Side-chain replacements in a minibinder against an amidase enhancer

This site on the amidase enhancer from a Veillonellaceae bacterium mixes aromatic and aliphatic side chains with exposed backbone and charges of both signs. A binder has to cover the nonpolar surface without stranding polar groups away from water. The structures and binding effects described here are computed rather than measured, and may be mistaken.

The target sequence, possibly a single domain, is: MTRGEIATYQGKAINSWFHASAGGITAMAKEGLDYKKEEPPYIKSVQSPDDLAPDDVKNWTVTFTKAEIMDVLAKQGQKVGSIDSFAIGNKGPSGRATTFVINNDISVSAPEMRLGLGSTELKSMLLDKVEVKGETVVFTGKGYGHGVGMSQWGANKMATEGKRPEDIVAHYFKDVIIEKRWQ

The starting 73-residue minibinder is: MSEEEKRILKVLKKMLKVFRILYASIKEQKEEDWEDLDPDEEDNYIDFEEFLKEVYGPDNPTFYELLLKLFLQ

Structure prediction before any mutation:
Amino acid sequence: MTRGEIATYQGKAINSWFHASAGGITAMAKEGLDYKKEEPPYIKSVQSPDDLAPDDVKNWTVTFTKAEIMDVLAKQGQKVGSIDSFAIGNKGPSGRATTFVINNDISVSAPEMRLGLGSTELKSMLLDKVEVKGETVVFTGKGYGHGVGMSQWGANKMATEGKRPEDIVAHYFKDVIIEKRWQ
Amino acid sequence: MSEEEKRILKVLKKMLKVFRILYASIKEQKEEDWEDLDPDEEDNYIDFEEFLKEVYGPDNPTFYELLLKLFLQ
């Protein structure tokens, strides 16, 4: 039985996004989710204590073939005959890639590419490096998930340090309180 | 329970409470708004059972099973 508690901003329930690991810093919603509406006033980018995460979540490397990438691009309406270069284009306030630039020409959404390539393999857009190597593209990064809102591993660390649920929510969301709506 | 198991249970009770609050807020928010849900938002997190298994399961299999019972209530 739930206690009927919810997180609210100015009396309204929030979109309390969460993810496995922020890689040390959380994302704004437009940045991490390609959110199409106005940035919610309760979303902020904050440092997150994700050091208890597994090594392959804290730092990871994943490789895709150019063919796999071109297939995803085609499904997104972007036909390319080759991948000669593949680079981070724009970045958001947390340092996450928001676009990739292919062949110095075509710009695509990084969050959409992540979902298309497989979000369990391309774990985040908080990237240290993107490199074309032969017939592959190699991604190195940190974290796991879109990065918006609460990091599960960050919240876990805060809980081990004695923080209360109220403190954890307040760390990740701006001007948000826990309200009891029913028993 | 051992002192270590008591400490772990205290931490997990906090995590479960936080998770339930956030999930309830998402459900309430979506019921208040007539917006389309973005189904890909759920693919970007570790399921709570899997999180428990990764953090606690390998070292404390019996305690992990107890935690699953608490989660499944």

The binder meets the target through its first helix, a long loop and its second helix. Each new design derives from the best so far, called the working design. Replaced residues always belong to the binder, and their contact partners to the target.

The first design combines A24N in helix 1 with D43E in the loop. A24 grazes target E5 and I6, and D43 grazes S119. Predicted affinity is essentially unchanged, so the starting design stays. N24 hydrogen-bonds to the backbone of T2, R3 and E5, while E43 has no stable partner. The new bonds may only repay the cost of removing water from the amide.

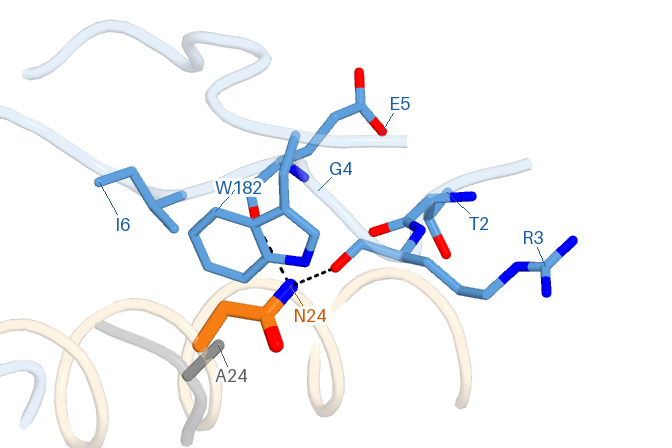
A24N near target T2, R3 and E5, with the old side chain gray, the new one orange and target residues blue. Each close-up shows one of several predicted models, with close polar atoms joined by dashes; the text goes by what most predictions agree on, which may be fewer bonds.

The next design carries I21Y, Y45F, E54M and V55E. In helix 1, I21 lies against target E5, I6, A7 and I178. Loop residue Y45 meets F18 and H19, and both helix 2 residues touch W153. The set is predicted to leave binding about the same and is not kept. The pose shifts: Y21 hydrogen-bonds to E166 and E55 to H146, while F45 and M54 disengage, so gains and losses may cancel.

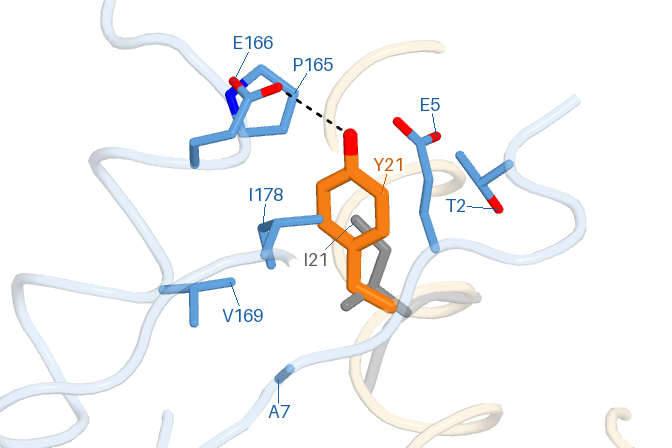
I21Y among target E5, A7, P165, E166 and I178.

A24N returns alongside R7H, replacing the alanine beside target E5 and I6 and a helix 1 arginine with no lasting contact. Again predicted affinity hardly moves, and the working design stands. N24 repeats its backbone bonds and H7 brushes T160, suggesting that extra hydrogen bonds at this edge are worth little.

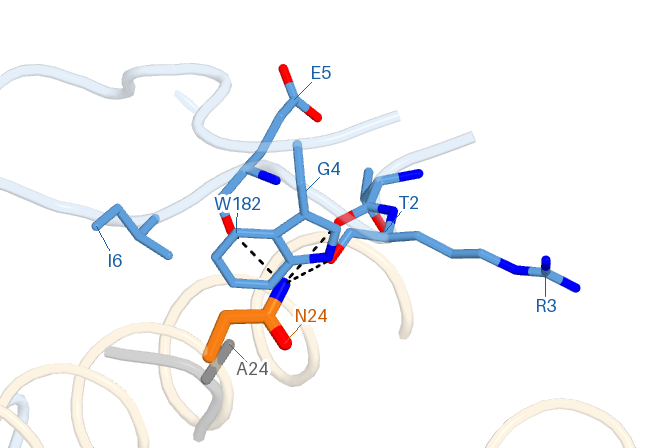
A24N beside target T2, R3, E5 and W182.

I26Q, D47S, E54R and V55A come together. I26 in helix 1 rests on target S16 and F18, D47 in the loop is unengaged, and E54 and V55 touch W153. Predicted affinity increases, and this becomes the working design. Q26 hydrogen-bonds with S16, A55 still touches W153, and S47 stays free. R54 lies against target P54 and W153 and forms a salt bridge with D56. Exchanging a negative charge for a positive one near D56 plausibly helps, although no single replacement can be credited.

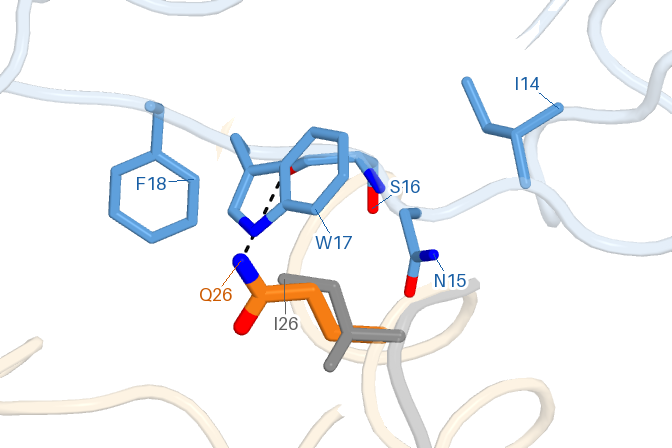
I26Q near target N15, S16 and F18.

K17R is paired with E35D. In the working design, K17 of helix 1 touches target T2 and P165 and pairs with E5, while loop residue E35 pairs with K37. The combination is predicted to improve binding and is carried forward. R17 now forms salt bridges with both E5 and E166, whereas D35 loses its partner. The broad guanidinium group, able to span carboxylates, may outweigh that loss.

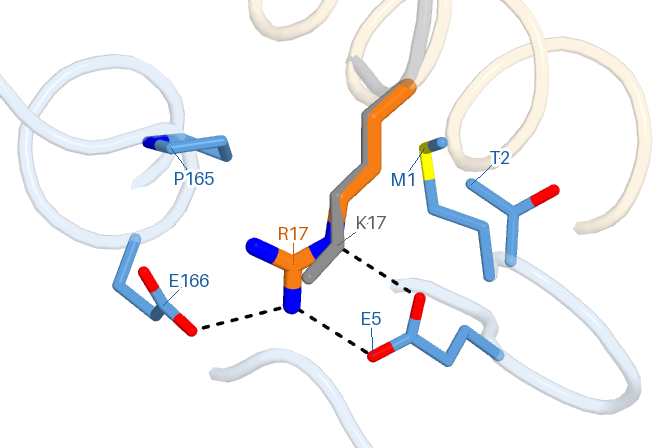
K17R with target T2, E5, P165 and E166.

R7Q and I46Y replace the unengaged arginine and a loop isoleucine that contacts target Y144 and W153 and bonds through its backbone to Q152. An increase in predicted affinity brings both into the working design. Y46 keeps the backbone bond, fits against A20, Q152 and W153, and hydrogen-bonds to W153. Since Q7 remains free, the tyrosine is the likelier contributor, though it is not tested alone.

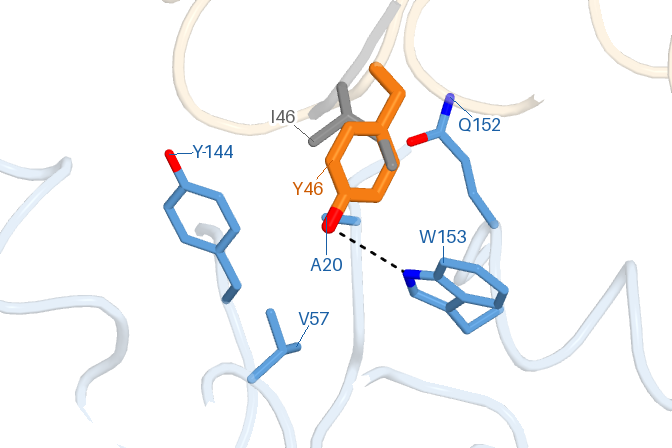
I46Y beside target A20, Y144, Q152 and W153.

Another design introduces V11L, F19I, Q26L and D33E. Along helix 1, V11 touches target A159 and T160, F19 meets M150 and Q152, and Q26 bonds to N15 and S16. Loop residue D33 pairs with K37. Predicted affinity decreases, and the set is dropped. L11 and E33 keep the same partners, but I19 contacts F18 instead, and L26 spreads from N15 to F18 without the N15 hydrogen bond. Losing the ring or that bond could be responsible.

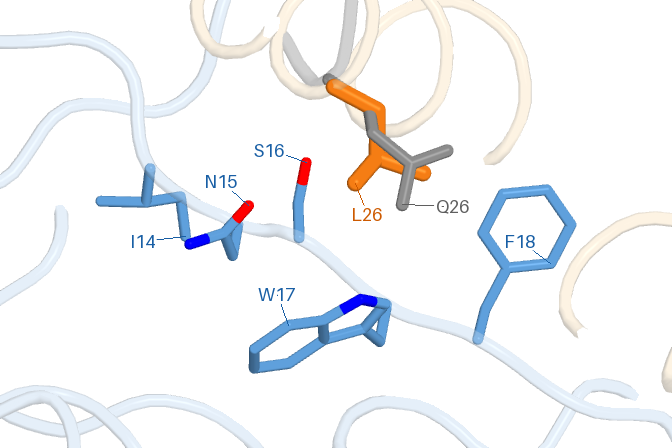
Q26L along target N15, S16, W17 and F18.

F19L, A24V, E41R and F51V are made together. F19 contacts target M150 and Q152, and F51 in helix 2 contacts W153 and N156. A24 skims E5 and I6, and loop residue E41 skims L115. This design is predicted to impair binding severely and is discarded. L19 turns to F18 and V51 loses contact. Although V24 meets I6 and W182 and R41 pairs with E112, these gains apparently cannot offset removing both aromatic rings.

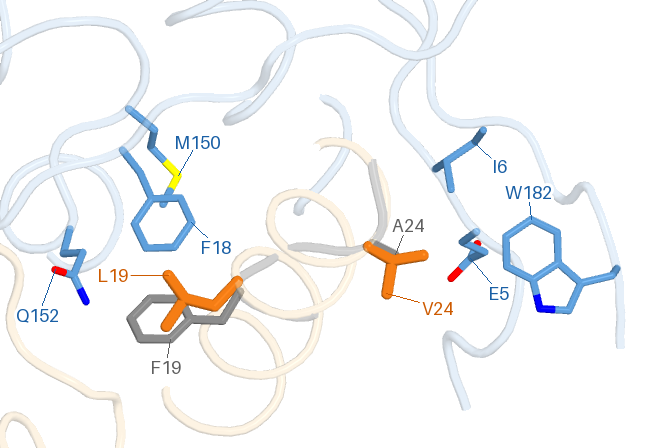
F19L and A24V with target I6, F18, M150, Q152 and W182.

Q29V and N44M alter a helix 1 glutamine lying along target A13, I14 and N15, and a loop asparagine that touches G145 and hydrogen-bonds to R114. Predicted affinity falls, so neither is kept. V29 retains its neighbours. M44 preserves a backbone bond to A20 but only leans against R114, suggesting that this arginine prefers a polar partner.

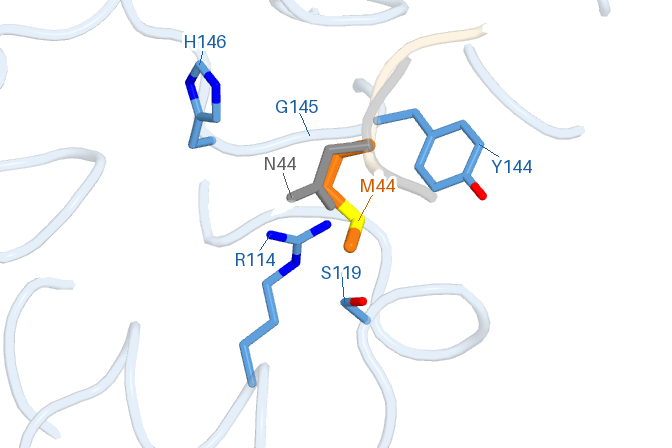
N44M near target R114, S119 and G145.

N44D changes the same R114-bonded asparagine, together with D36R at a loop position that lightly touches target Y35 and K37. Predicted binding is comparable, and the working design is retained. D44 forms a salt bridge with R114 and bonds to the H146 backbone, while R36 finds no partner. This fits a preference for an oxygen acceptor at position 44, with no evident bonus for charge.

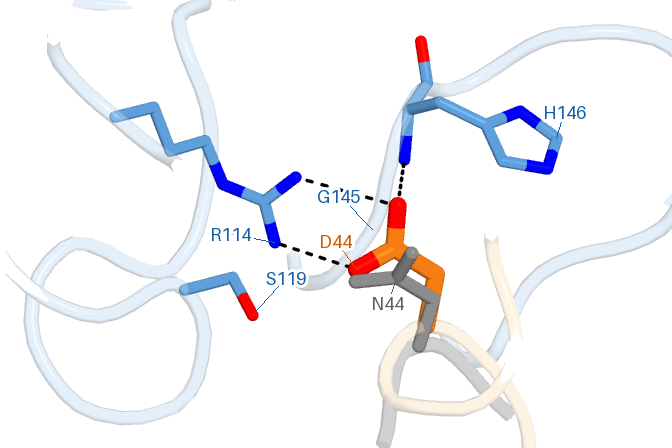
N44D beside target R114, G145 and H146.

The next replacements are M15S, L22V, A24Y and F51K. In helix 1, M15 covers target A155, N156 and A159, L22 sits among S16, F18, M150 and F173, and A24 grazes E5 and I6. F51 rests on W153 and N156. Predicted affinity decreases sharply, and the design is set aside. S15 only hydrogen-bonds to N156, V22 no longer reaches F173, Y24 hardly engages, and K51 moves to Q152. Binder N44 also loses its hydrogen bonds. Reduced nonpolar burial is a likely cause.

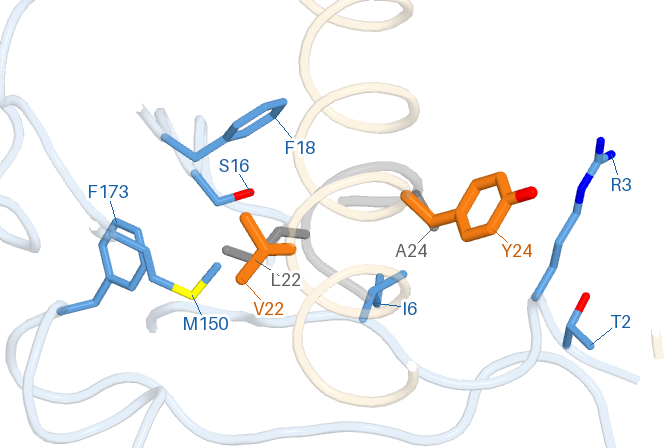
L22V and A24Y with target I6, F18, M150 and F173.

L22I, A24E, E32L and A55N follow. L22 occupies the pocket lined by target F18, M150 and F173, A24 skims E5 and I6, E32 in helix 1 skims K12 and A13, and A55 touches W153. The predicted loss of affinity is large, and none is adopted. I22, E24 and N55 keep the same neighbours and L32 is free, so the contacts do not explain the result. A poorer fit of the β-branched isoleucine is one possibility.

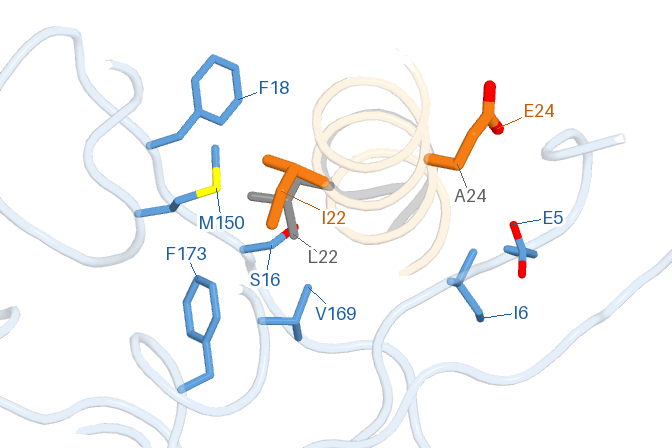
L22I and A24E among target E5, I6, F18, M150 and F173.

M15D and S25A replace the methionine over target A155, N156 and A159 and a helix 1 serine bonded to the backbone of A7. Together they are predicted to impair binding greatly and are rejected. D15 contacts only N156, and A25 stays against I6 and A7 without the hydrogen bond. Both a charge on a partly nonpolar patch and the missing hydroxyl may be costly.

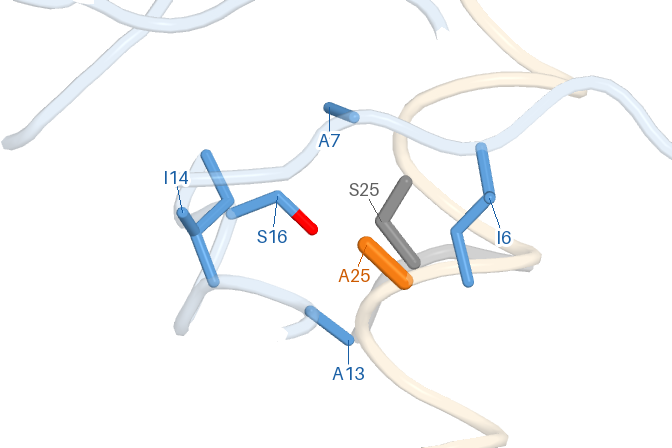
S25A next to target I6 and A7.

F19T accompanies D35W. F19 lies on target M150 and Q152, and D35 bonds through its backbone to K37 in the working design. Predicted affinity decreases, and both are dropped. T19 merely brushes F18, and W35 makes no lasting contact. Designs with isoleucine, leucine or threonine at position 19 all fare worse, which points to the phenyl ring, although each carries other changes.

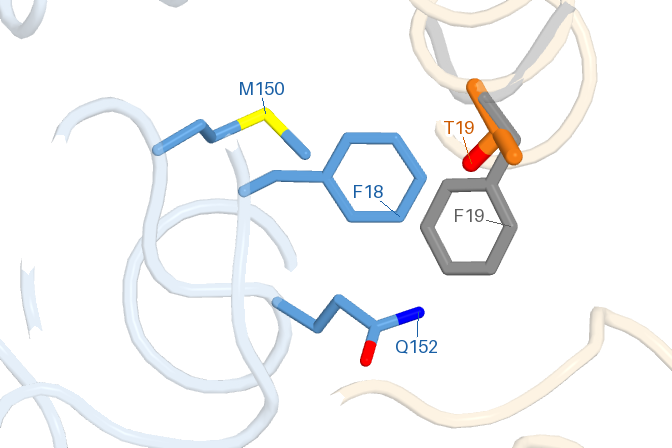
F19T with target F18, M150 and Q152.

Y23M and Y46K remove two tyrosines, one in helix 1 against target F18 and one in the loop against A20, Q152 and W153. The pair is predicted to impair binding, so the tyrosines stay. M23 still meets F18, but K46 disengages and binder N44 loses its bonds to A20 and R114. Y46 may therefore help hold the neighbouring loop in place.

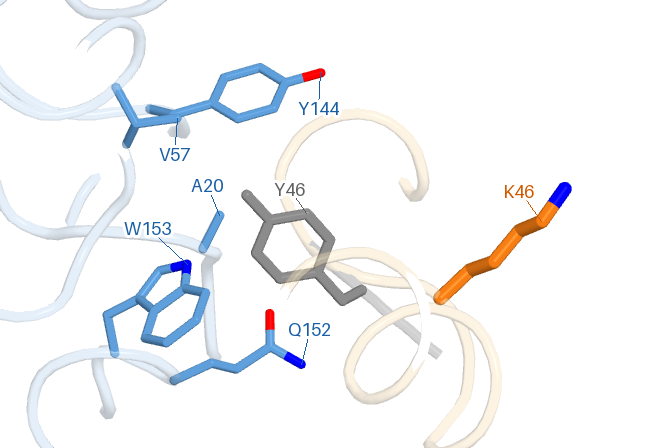
Y46K near target A20, Q152 and W153.

V11A and D36Y change the valine against target A159 and T160 and the aspartate grazing Y35 and K37. Predicted affinity drops steeply, and the working design stands. A11 keeps both neighbours, while Y36 gains contacts with W17, Y35 and the K36 backbone. These local contacts do not explain the drop, although alanine buries less surface and binder S25 no longer rests against I6 and A7.

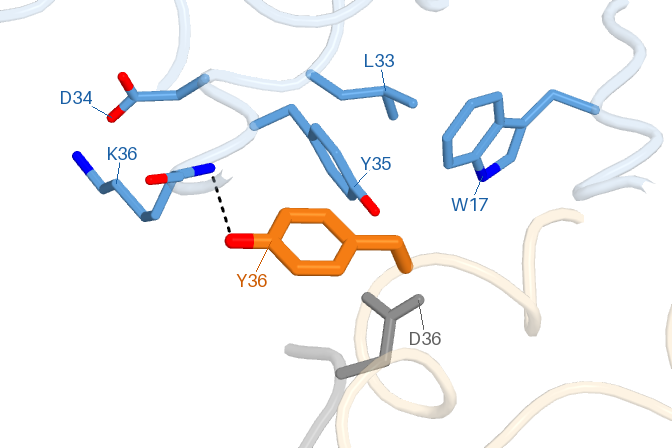
D36Y near target W17, Y35 and K36, with the old binder laid onto the new pose.

K14R and E28R both lie in helix 1. K14 touches target A159 and P165 and bonds to the backbone of G162 and K163, while E28 touches A13 and pairs with R181. Predicted affinity holds roughly level, and neither is adopted. R14 preserves the backbone bonds, and R28 brings a like charge near R181. Either that salt bridge matters little, or new loop contacts with target K37 compensate.

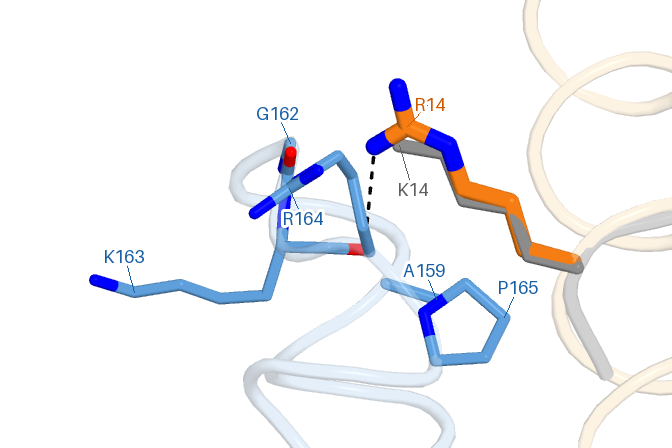
K14R beside target G162, K163 and P165.

E28D and A55K shorten the glutamate paired with target R181 and enlarge the alanine on W153. Predicted affinity decreases greatly, and the pair is discarded. D28 loses the salt bridge, K55 still touches W153, and binder L22 and S25 lose some packing. Because the E28R design tolerates losing that bridge, suspicion falls on the lysine or on a disturbed helix 1, but neither is isolated.

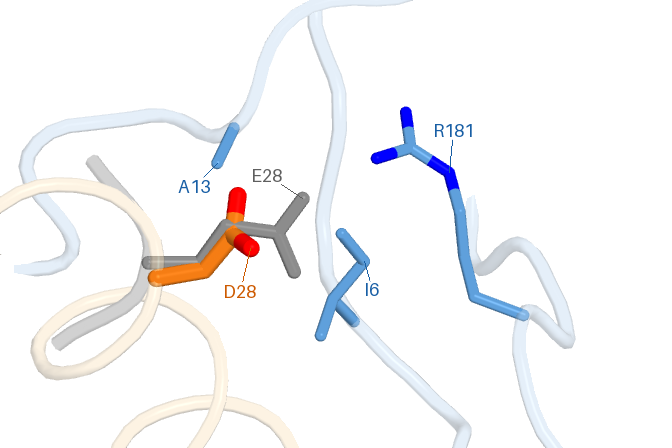
E28D with target I6, A13 and R181.

The best design overall carries R7Q, K17R, I26Q, E35D, I46Y, D47S, E54R and V55A. Its predicted binding is far better than that of the start, and its interface is modelled with confidence.

Its sequence is: MSEEEKQILKVLKKMLRVFRILYASQKEQKEEDWDDLDPDEEDNYYSFEEFLKRAYGPDNPTFYELLLKLFLQ

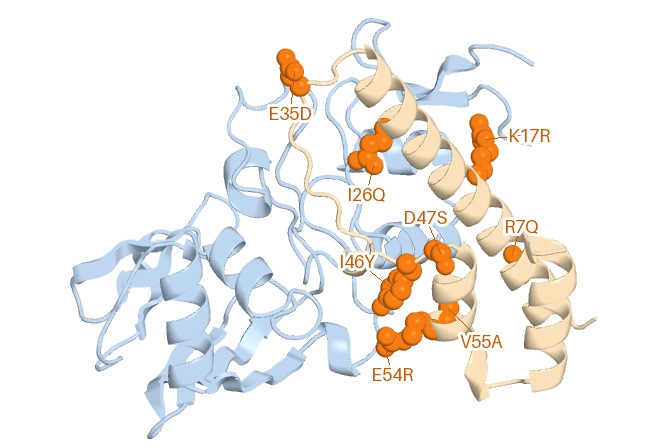
The final complex, with the target pale blue, the binder pale orange and side chains that differ from the start as orange spheres.

The predictions favor a binder whose first helix presents a closely fitted nonpolar face: V11 and M15 over target A159, F19 against M150, and L22 reaching F173. Polar residues flank this face, with S25 bonding to target A7, Q26 to N15 and S16, and R17 spanning E5 and E166. In the loop, they favor an acceptor at position 44 for target R114 and a tyrosine at 46. That tyrosine joins F51, R54 and a small A55 around target W153, with R54 also pairing with D56.

Because the replacements come in groups, these assignments remain inferences. The predictions disfavor designs that shrink or add polarity to the nonpolar anchors, put a β-branched residue at 22, remove the rings at 19, 46 or 51, or place asparagine or lysine at 55, although glutamate there is tolerated in a shifted pose. Designs with extra contacts at positions 24, 36 or 41 show no predicted gain, so preserving the central fit takes priority over extending the edges.